# Tuning a minibinder against a PIN family toxin

The target was a putative toxin-antitoxin system toxin component of the PIN family, from an Armatimonadota bacterium.

Target sequence: MPQRVVFDSNVIISAIGWGGKPRQCLSLAQDGKVHGLTCSAILDEVHQKLIQKLRFSTDRAQRYIEALREFLEVISTTGEVKGVCKDPKDEAVLECAVLGKASYLVTGDRDHLLPIREFRGILIVSPAEFLRILESDST

Starting binder sequence: SDPLLELLAEDSLDRLADAVAKGQATPEQFSRMAQLVKELFEYAGKAKFKSFNRAFDEFIRILRQALSN

In silico complex, binder last:
Amino acid sequence: MPQRVVFDSNVIISAIGWGGKPRQCLSLAQDGKVHGLTCSAILDEVHQKLIQKLRFSTDRAQRYIEALREFLEVISTTGEVKGVCKDPKDEAVLECAVLGKASYLVTGDRDHLLPIREFRGILIVSPAEFLRILESDST
Amino acid sequence: SDPLLELLAEDSLDRLADAVAKGQATPEQFSRMAQLVKELFEYAGKAKFKSFNRAFDEFIRILRQALSN
């Protein structure tokens, strides 16, 4: 069974615009080697950041969102995960992982998400950590 | 298939062609970008991550240099 994984918006943006280890992580979901999960809150943030950081038009940004939906399963969130984080966007990401039954949440957020390390059986890891985990499992 | 890479490649070549037409980028930059696109798809298909990342860094560098204005 492939691992079930949520990528936060900054990992997705980094994969698109800067490559590197975020790109390698997202490629695992594109190739079906992991089961990628997302939600509307994450996709909305990605859409906004594509316009703001990469200066895409609204139409171009929407095409990228549609491409992401081709290989990421969209989880419907209900707002049931609250009071865990100060930022509502971080709470939506955690809820996506909980409702999506994720094993991993991949994030570069050293200030808020990474320090949690584990939430309801979900391991919160950096892109580098995630790649090391999968590399170990494949040996 | 790599739908994100397909979109990024199409977007980048379109934007770079427009920049060349406006004198903001050179035909040499466009030719290099087109070659990098071929390499990116090859490396992605063969799972050559280090080669992909190196080519991707140069691809993004050219794009940002040409479109920074």
């Amino acid at each position: 069974m492939p691992q079930r994984v949520v990528f936060d918006s900054n990992v997705i943006i980094s994969a698109i615009g800067w490559g590197g280890k975020p790109r390698q992580c997202l490629s695992l979901a594109q190739d079906g080697k992991v089961h990628g999960l997302t939600c509307s809150a994450i996709l909305d943030e990605v859409h906004q950041k594509l316009i703001q950081k990469l200066r895409f038009s609204t139409d171009r940004a929407q095409r990228y969102i549609e491409a992401l939906r081709e290989f990421l399963e969209v989880i419907s969130t209900t707002g049931e995960v609250k009071g865990v984080c100060k930022d509502p966007k971080d709470e939506a990401v955690l809820e996506c992982a909980v409702l999506g039954k994720a094993s991993y949440l991949v994030t570069g957020d050293r200030d808020h998400l990474l320090p949690i390390r584990e939430f309801r059986g979900i391991l919160i890891v950096s892109p580098a950590e995630f790649l090391r985990i999968l590399e170990s499992d494949s040996t | 298939s790599d739908p994100l890479l397909e979109l990024l490649a199409e977007d980048s070549l379109d934007r770079l062609a427009d920049a060349v037409a406006k004198g903001q980028a050179t035909p040499e930059q466009f030719s290099r970008m087109a070659q990098l696109v071929k390499e990116l798809f090859e490396y992605a298909g063969k799972a050559k991550f280090k080669s992909f990342n190196r080519a991707f860094d140069e691809f993004i560098r050219i794009l940002r240099q040409a479109l920074s204005n």

All structures and binding effects described here, however plausible, were computed rather than measured.

## 1. I60V

Replacing binder I60 with valine left predicted binding about the same. The isoleucine, in helix 3, rested against target G17, whereas valine, a carbon shorter, only grazed it. That closer fit apparently contributed little, and the starting sequence remained the working design.

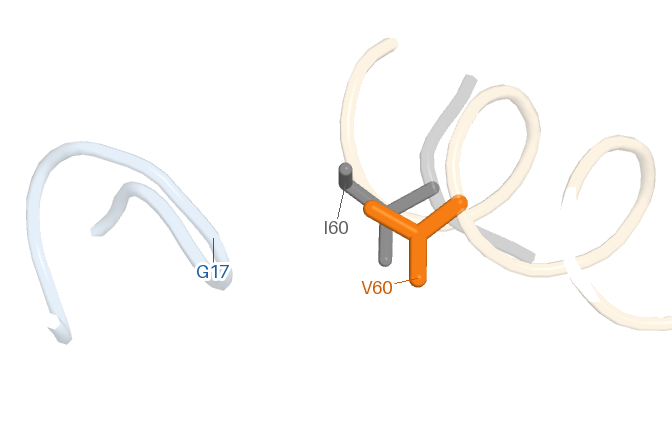
I60V beside target G17, with the old side chain in gray, the new one in orange and the target in blue. Only one of the repeated predictions is pictured each time, with dashes for its possible hydrogen bonds; a bond that most other predictions lack is treated as absent in the text.

## 2. D2E

D2E was computed to be unfavorable and was dropped. In the binder's N-terminal loop, D2 formed a salt bridge with target R23 and a hydrogen bond to target Q30. The mutant could not be placed reliably on the target. Glutamate keeps the charge but reaches farther, so these contacts may have depended on the shorter side chain.

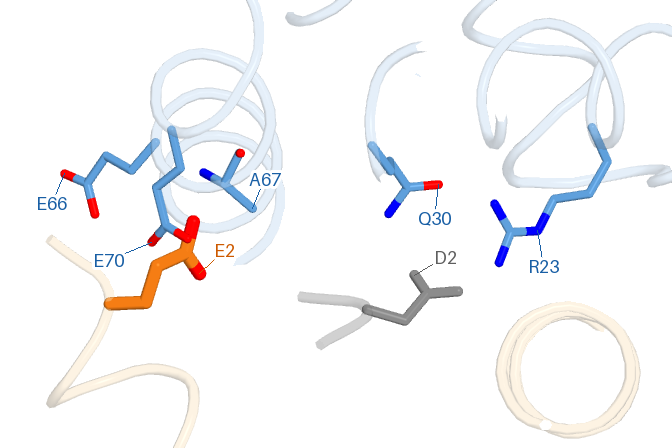
D2E laid onto the earlier pose, with target residues including R23 and Q30.

## 3. V20A

Predicted binding was weaker with V20A, so valine stayed. Binder V20, in helix 1, had no lasting contact with the target, and the mutant's binding position was uncertain. The contacts offered no explanation, though a smaller side chain might have loosened the binder's own packing.

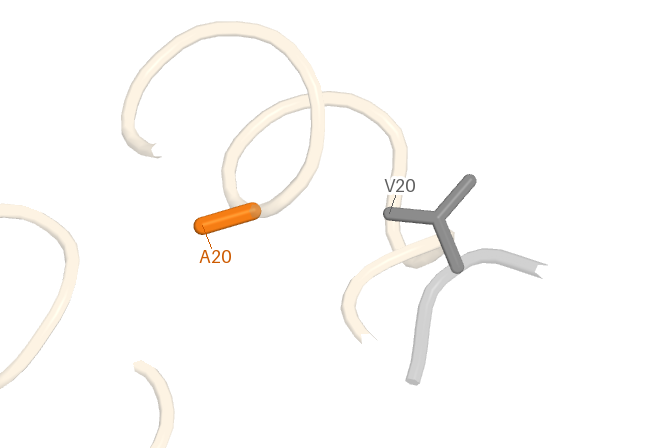
V20A laid onto the earlier pose, with no target residue near enough to draw.

## 4. P3R

P3R was predicted to stabilize the complex, and it entered the working design. At the start of binder helix 1, proline had only brushed target Q30, A67, E70 and F71. The arginine lay near target R63, another positive charge, so its contacts did not account for the gain. Removing proline's backbone constraint may have helped the helix settle.

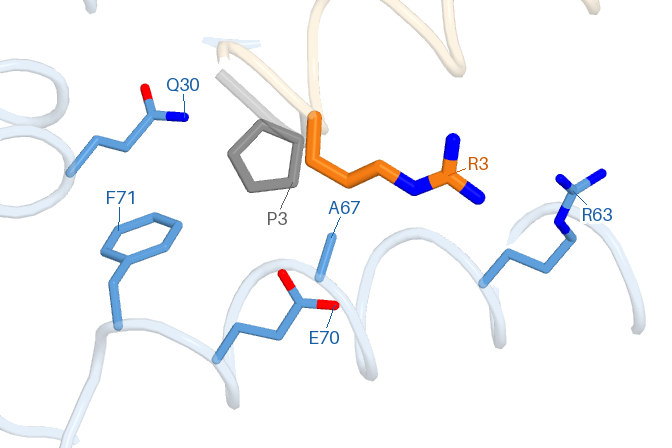
P3R with target Q30, R63, A67, E70 and F71.

## 5. I62T

The I62T mutant was expected to be a much weaker binder and was set aside. Binder I62, in helix 3, made no consistent target contact, and no dependable arrangement emerged with threonine. A small polar residue in place of a hydrophobic one could have disturbed the binder's fold.

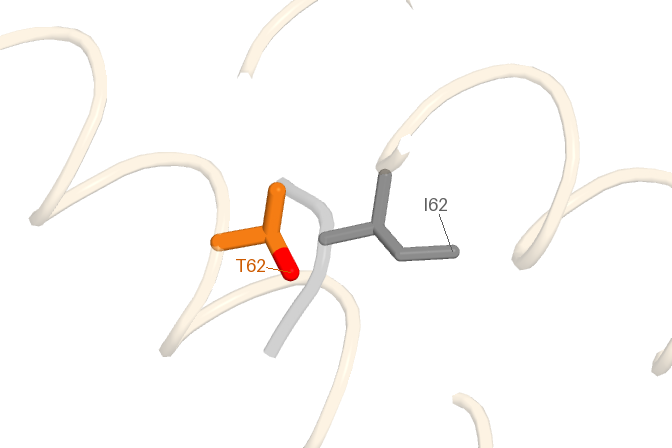
I62T overlaid on the earlier pose, with no target residue close enough to show.

## 6. L5I+D11E+D57H

Together, L5I+D11E+D57H were computed to be strongly unfavorable, and none was kept. In binder helix 1, L5 lightly touched target R23, while D11 lay against target R60 and formed a salt bridge with it. Binder D57, in helix 3, skimmed target W18. The mutant had no well-defined binding mode. Lengthening the acid may have strained the salt bridge, but the replacements could not be judged separately.

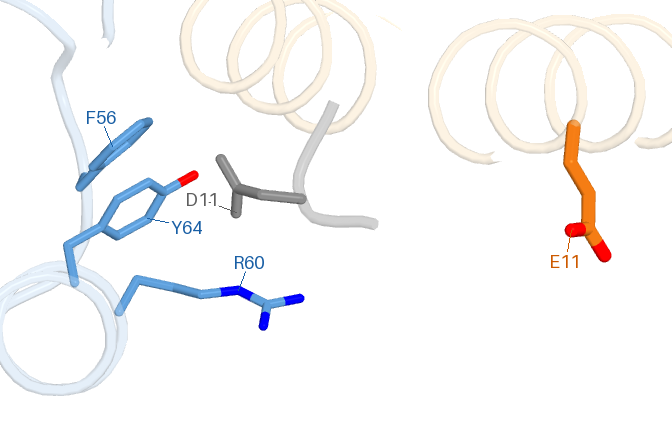
D11E laid onto the earlier pose, with target F56, R60 and Y64.

## 7. S31E

With S31E, predicted binding was far weaker, and serine was retained. Binder S31, in helix 2, had no regular partner on the target, and the mutant's placement was unresolved. Added bulk or negative charge might have been responsible, but the contacts did not say.

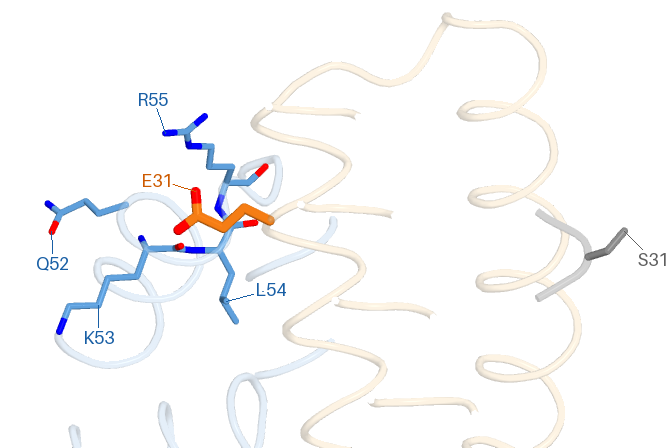
S31E overlaid on the earlier pose, with target Q52, K53, L54 and R55.

## 8. D11T

D11T was predicted to destabilize the complex severely, leaving the working design unchanged. Threonine is neutral and could not reproduce the salt bridge from binder D11 to target R60. No trustworthy pose was found for the mutant, suggesting that this arrangement of helix 1 relied on the charge pair.

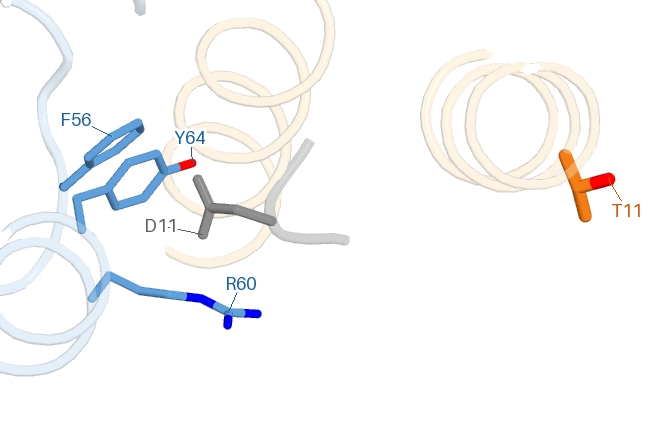
D11T laid onto the earlier pose, with target F56, R60 and Y64.

## 9. E42D

E42D was computed to be highly unfavorable and was discarded. Binder E42, in helix 2, held no steady contact with the target, and the mutant lacked a clear docking position, so the cause was not evident. Aspartate's poorer tendency to form helices was one possibility.

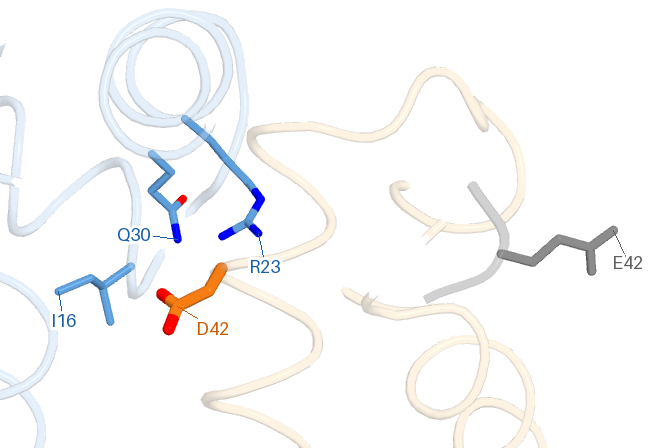
E42D overlaid on the earlier pose, with target I16, R23 and Q30.

## 10. D11E+F49Y+F56H

Predicted binding was much weaker for D11E+F49Y+F56H, which went no further. Besides the salt bridge between binder D11 and target R60, the replacements involved helix 3, where binder F49 leaned on target Q24 and binder F56 on target W18 and G19. The mutant could not be positioned with confidence. More polar rings may have packed less well, although D11E, shared with mutant 6, was also a suspect.

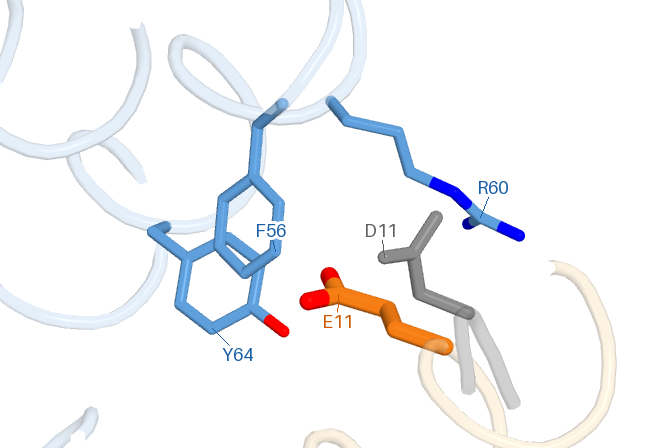
D11E from this mutant laid onto the earlier pose, with target F56, R60 and Y64.

## 11. D11T+L13Y+I60V

Predicted binding was much stronger for D11T+L13Y+I60V, and all three joined P3R in the working design. Binder T11 gave up the salt bridge to target R60, instead nestling against target F56 and hydrogen bonding to target Y64. Threonine's methyl and hydroxyl groups suit such a mixed site. Binder V60 sat against target W18, where I60 had by then only grazed target G17. Binder Y13, in helix 1, made no persistent target contact, like the leucine before it.

The whole binder also shifted. Its L4 gained packing against target Y64, and its L8 against target I16 and R23. Lost were the salt bridge from binder D2 to target R23, the contact of binder L4 with target L68, and the backbone hydrogen bond between binder L8 and target Y64.

No single replacement could take the credit. Alone, D11T had been computed to be very unfavorable and I60V about neutral, while L13Y was never tried separately. The combination probably favored a different fit in which threonine was useful.

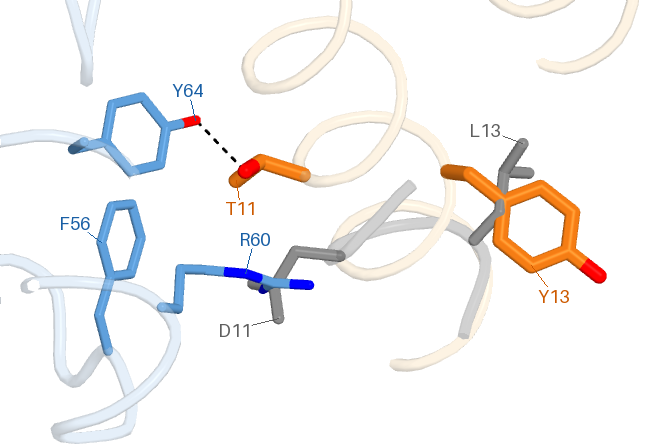
D11T and L13Y with target F56, R60 and Y64.

## 12. L4P+L5I+L8I

L4P+L5I+L8I was predicted to destabilize the complex greatly, so the leucines of helix 1 stayed. Binder L4 had fitted against target Q30, Y64, A67 and F71, and binder L8 against target I16, R23 and Y64. Binder L5 had only skimmed target R23 and Q30. The mutant's pose was unreliable. Proline could have distorted the helix, and isoleucine's branching near the backbone could have spoiled the fit, but these effects were not separated.

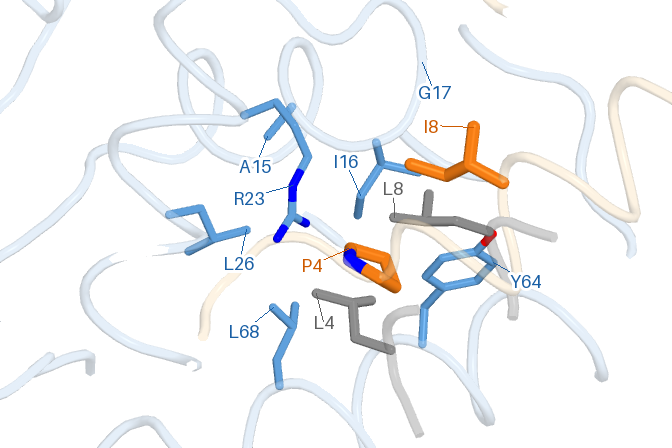
L4P and L8I laid onto the earlier pose, with target residues including I16, R23, Y64 and L68.

## 13. R3Y+L8R+R15I

The R3Y+L8R+R15I mutant was expected to be a far weaker binder and was not carried forward. In the shifted pose, binder R3 lay along target A67 and E70 and formed a salt bridge with E70, while binder R15 hydrogen bonded to the backbone of target G17. No convincing complex emerged for the mutant. These helix 1 replacements removed both arginines and put a charge where binder L8 had packed beside target R23. Any of them could have contributed.

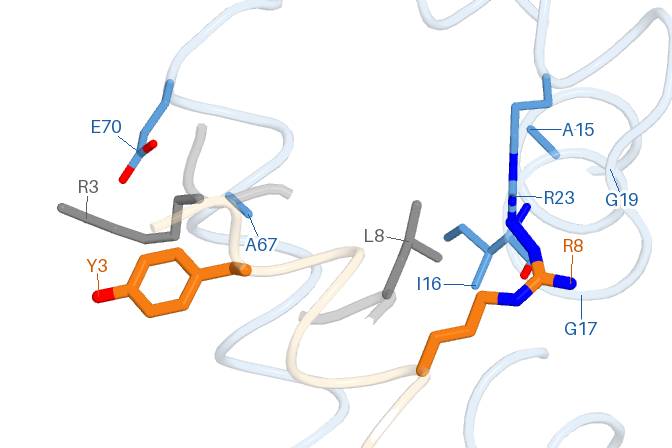
L8R and R3Y with target residues including I16, R23, A67 and E70.

## 14. R3E

R3E was computed to be very unfavorable, and arginine was kept. The replacement reversed the charge of the binder residue paired with target E70. The mutant's contacts could not be established, but trading a salt bridge for repulsion between acids was a likely reason.

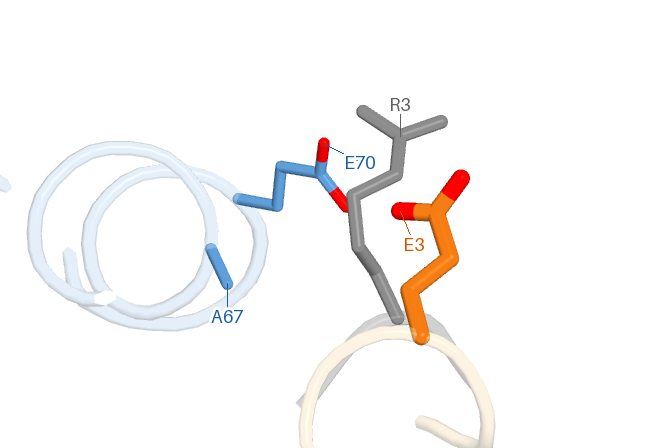
R3E with target A67 and E70.

## 15. F49Y

F49Y made no appreciable difference to predicted binding, so phenylalanine remained. In binder helix 3, either ring rested on target S27, Q30 and D31, and tyrosine added a hydrogen bond to the backbone of target Q30. That bond may only have repaid the cost of taking the hydroxyl out of water.

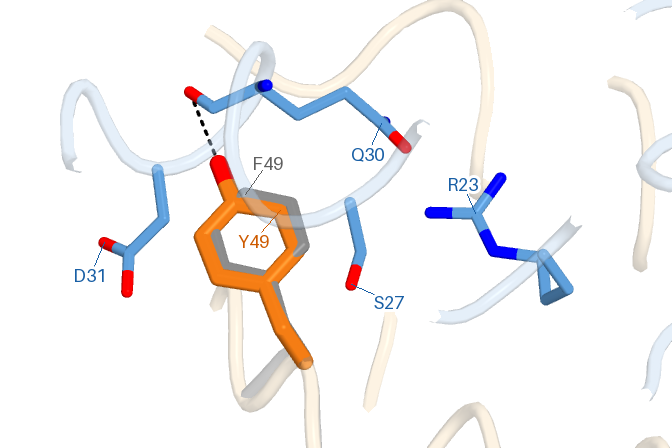
F49Y with target R23, S27, Q30 and D31.

## 16. L4A+D14Y+N53T

With L4A+D14Y+N53T, predicted binding was far weaker, and the working design stood. In helix 1, binder L4 had covered the patch around target Y64 and F71, and binder D14 had formed a salt bridge with target R60. In helix 3, binder N53 had pressed against target R23 and hydrogen bonded to it and to target S27. The mutant's position was undetermined. Lost bulk, lost charge and shorter polar reach were all plausible causes.

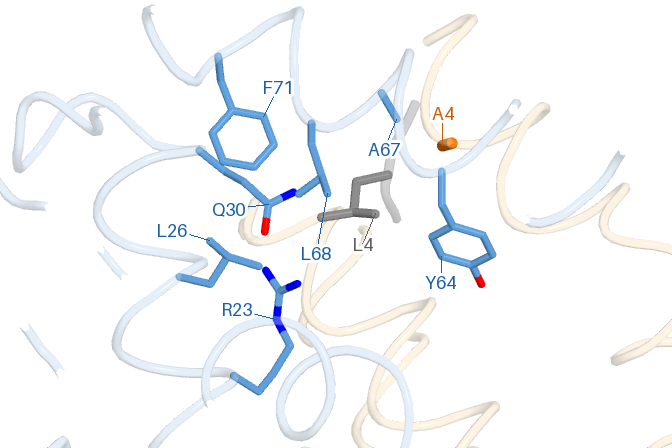
L4A laid onto the earlier pose, with target residues including Q30, Y64, A67 and F71.

## The resulting design

The best design overall carried P3R+D11T+L13Y+I60V and was expected to be a much stronger binder than the starting one, with a confidently modelled interface.

Final binder sequence: SDRLLELLAETSYDRLADAVAKGQATPEQFSRMAQLVKELFEYAGKAKFKSFNRAFDEFVRILRQALSN

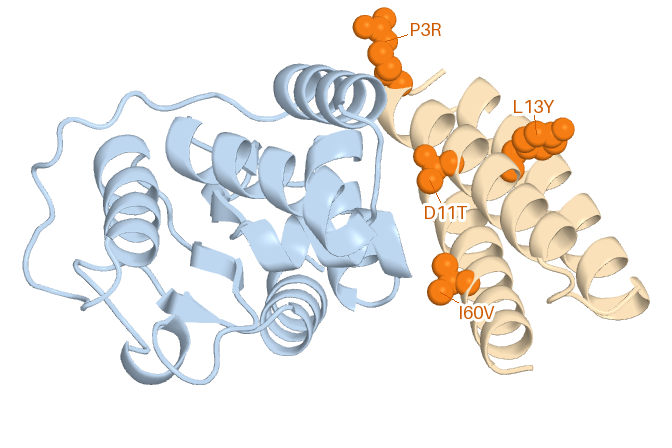
The whole final complex, with the target in pale blue, the binder in pale orange and side chains that differ from the start as orange spheres.

## What this target wants from a binder

The predictions favored a hydrophobic face on binder helix 1, with L4, L7 and L8 gathered around target Y64. Complementary charges bordered it: binder R3 met target E70, while binder E10 and D14 met target R63 and R60. Binder D2 and R15 added hydrogen bonds to target Q30 and the G17 backbone. Threonine at binder position 11 suited target F56 and Y64, but was favored only when it arrived with L13Y and I60V.

On binder helix 3, the predictions accepted either phenylalanine or tyrosine at position 49. The favored design placed binder F56 against target G19, and binder V60 and R64 against target W18. Its polar N53 bonded to target R23 and S27, and its D57 to the backbone of target G20. Many of these roles were inferred from modelled contacts without a single replacement to test them.

The predictions argued against an acid at binder position 3 and against combinations that shrank, reshaped or charged the leucines at positions 4 and 8. In the earlier pose, they also disfavored the conservative D2E, as well as V20A, S31E, E42D and I62T, so a binder residue without a lasting target contact was not necessarily free to change.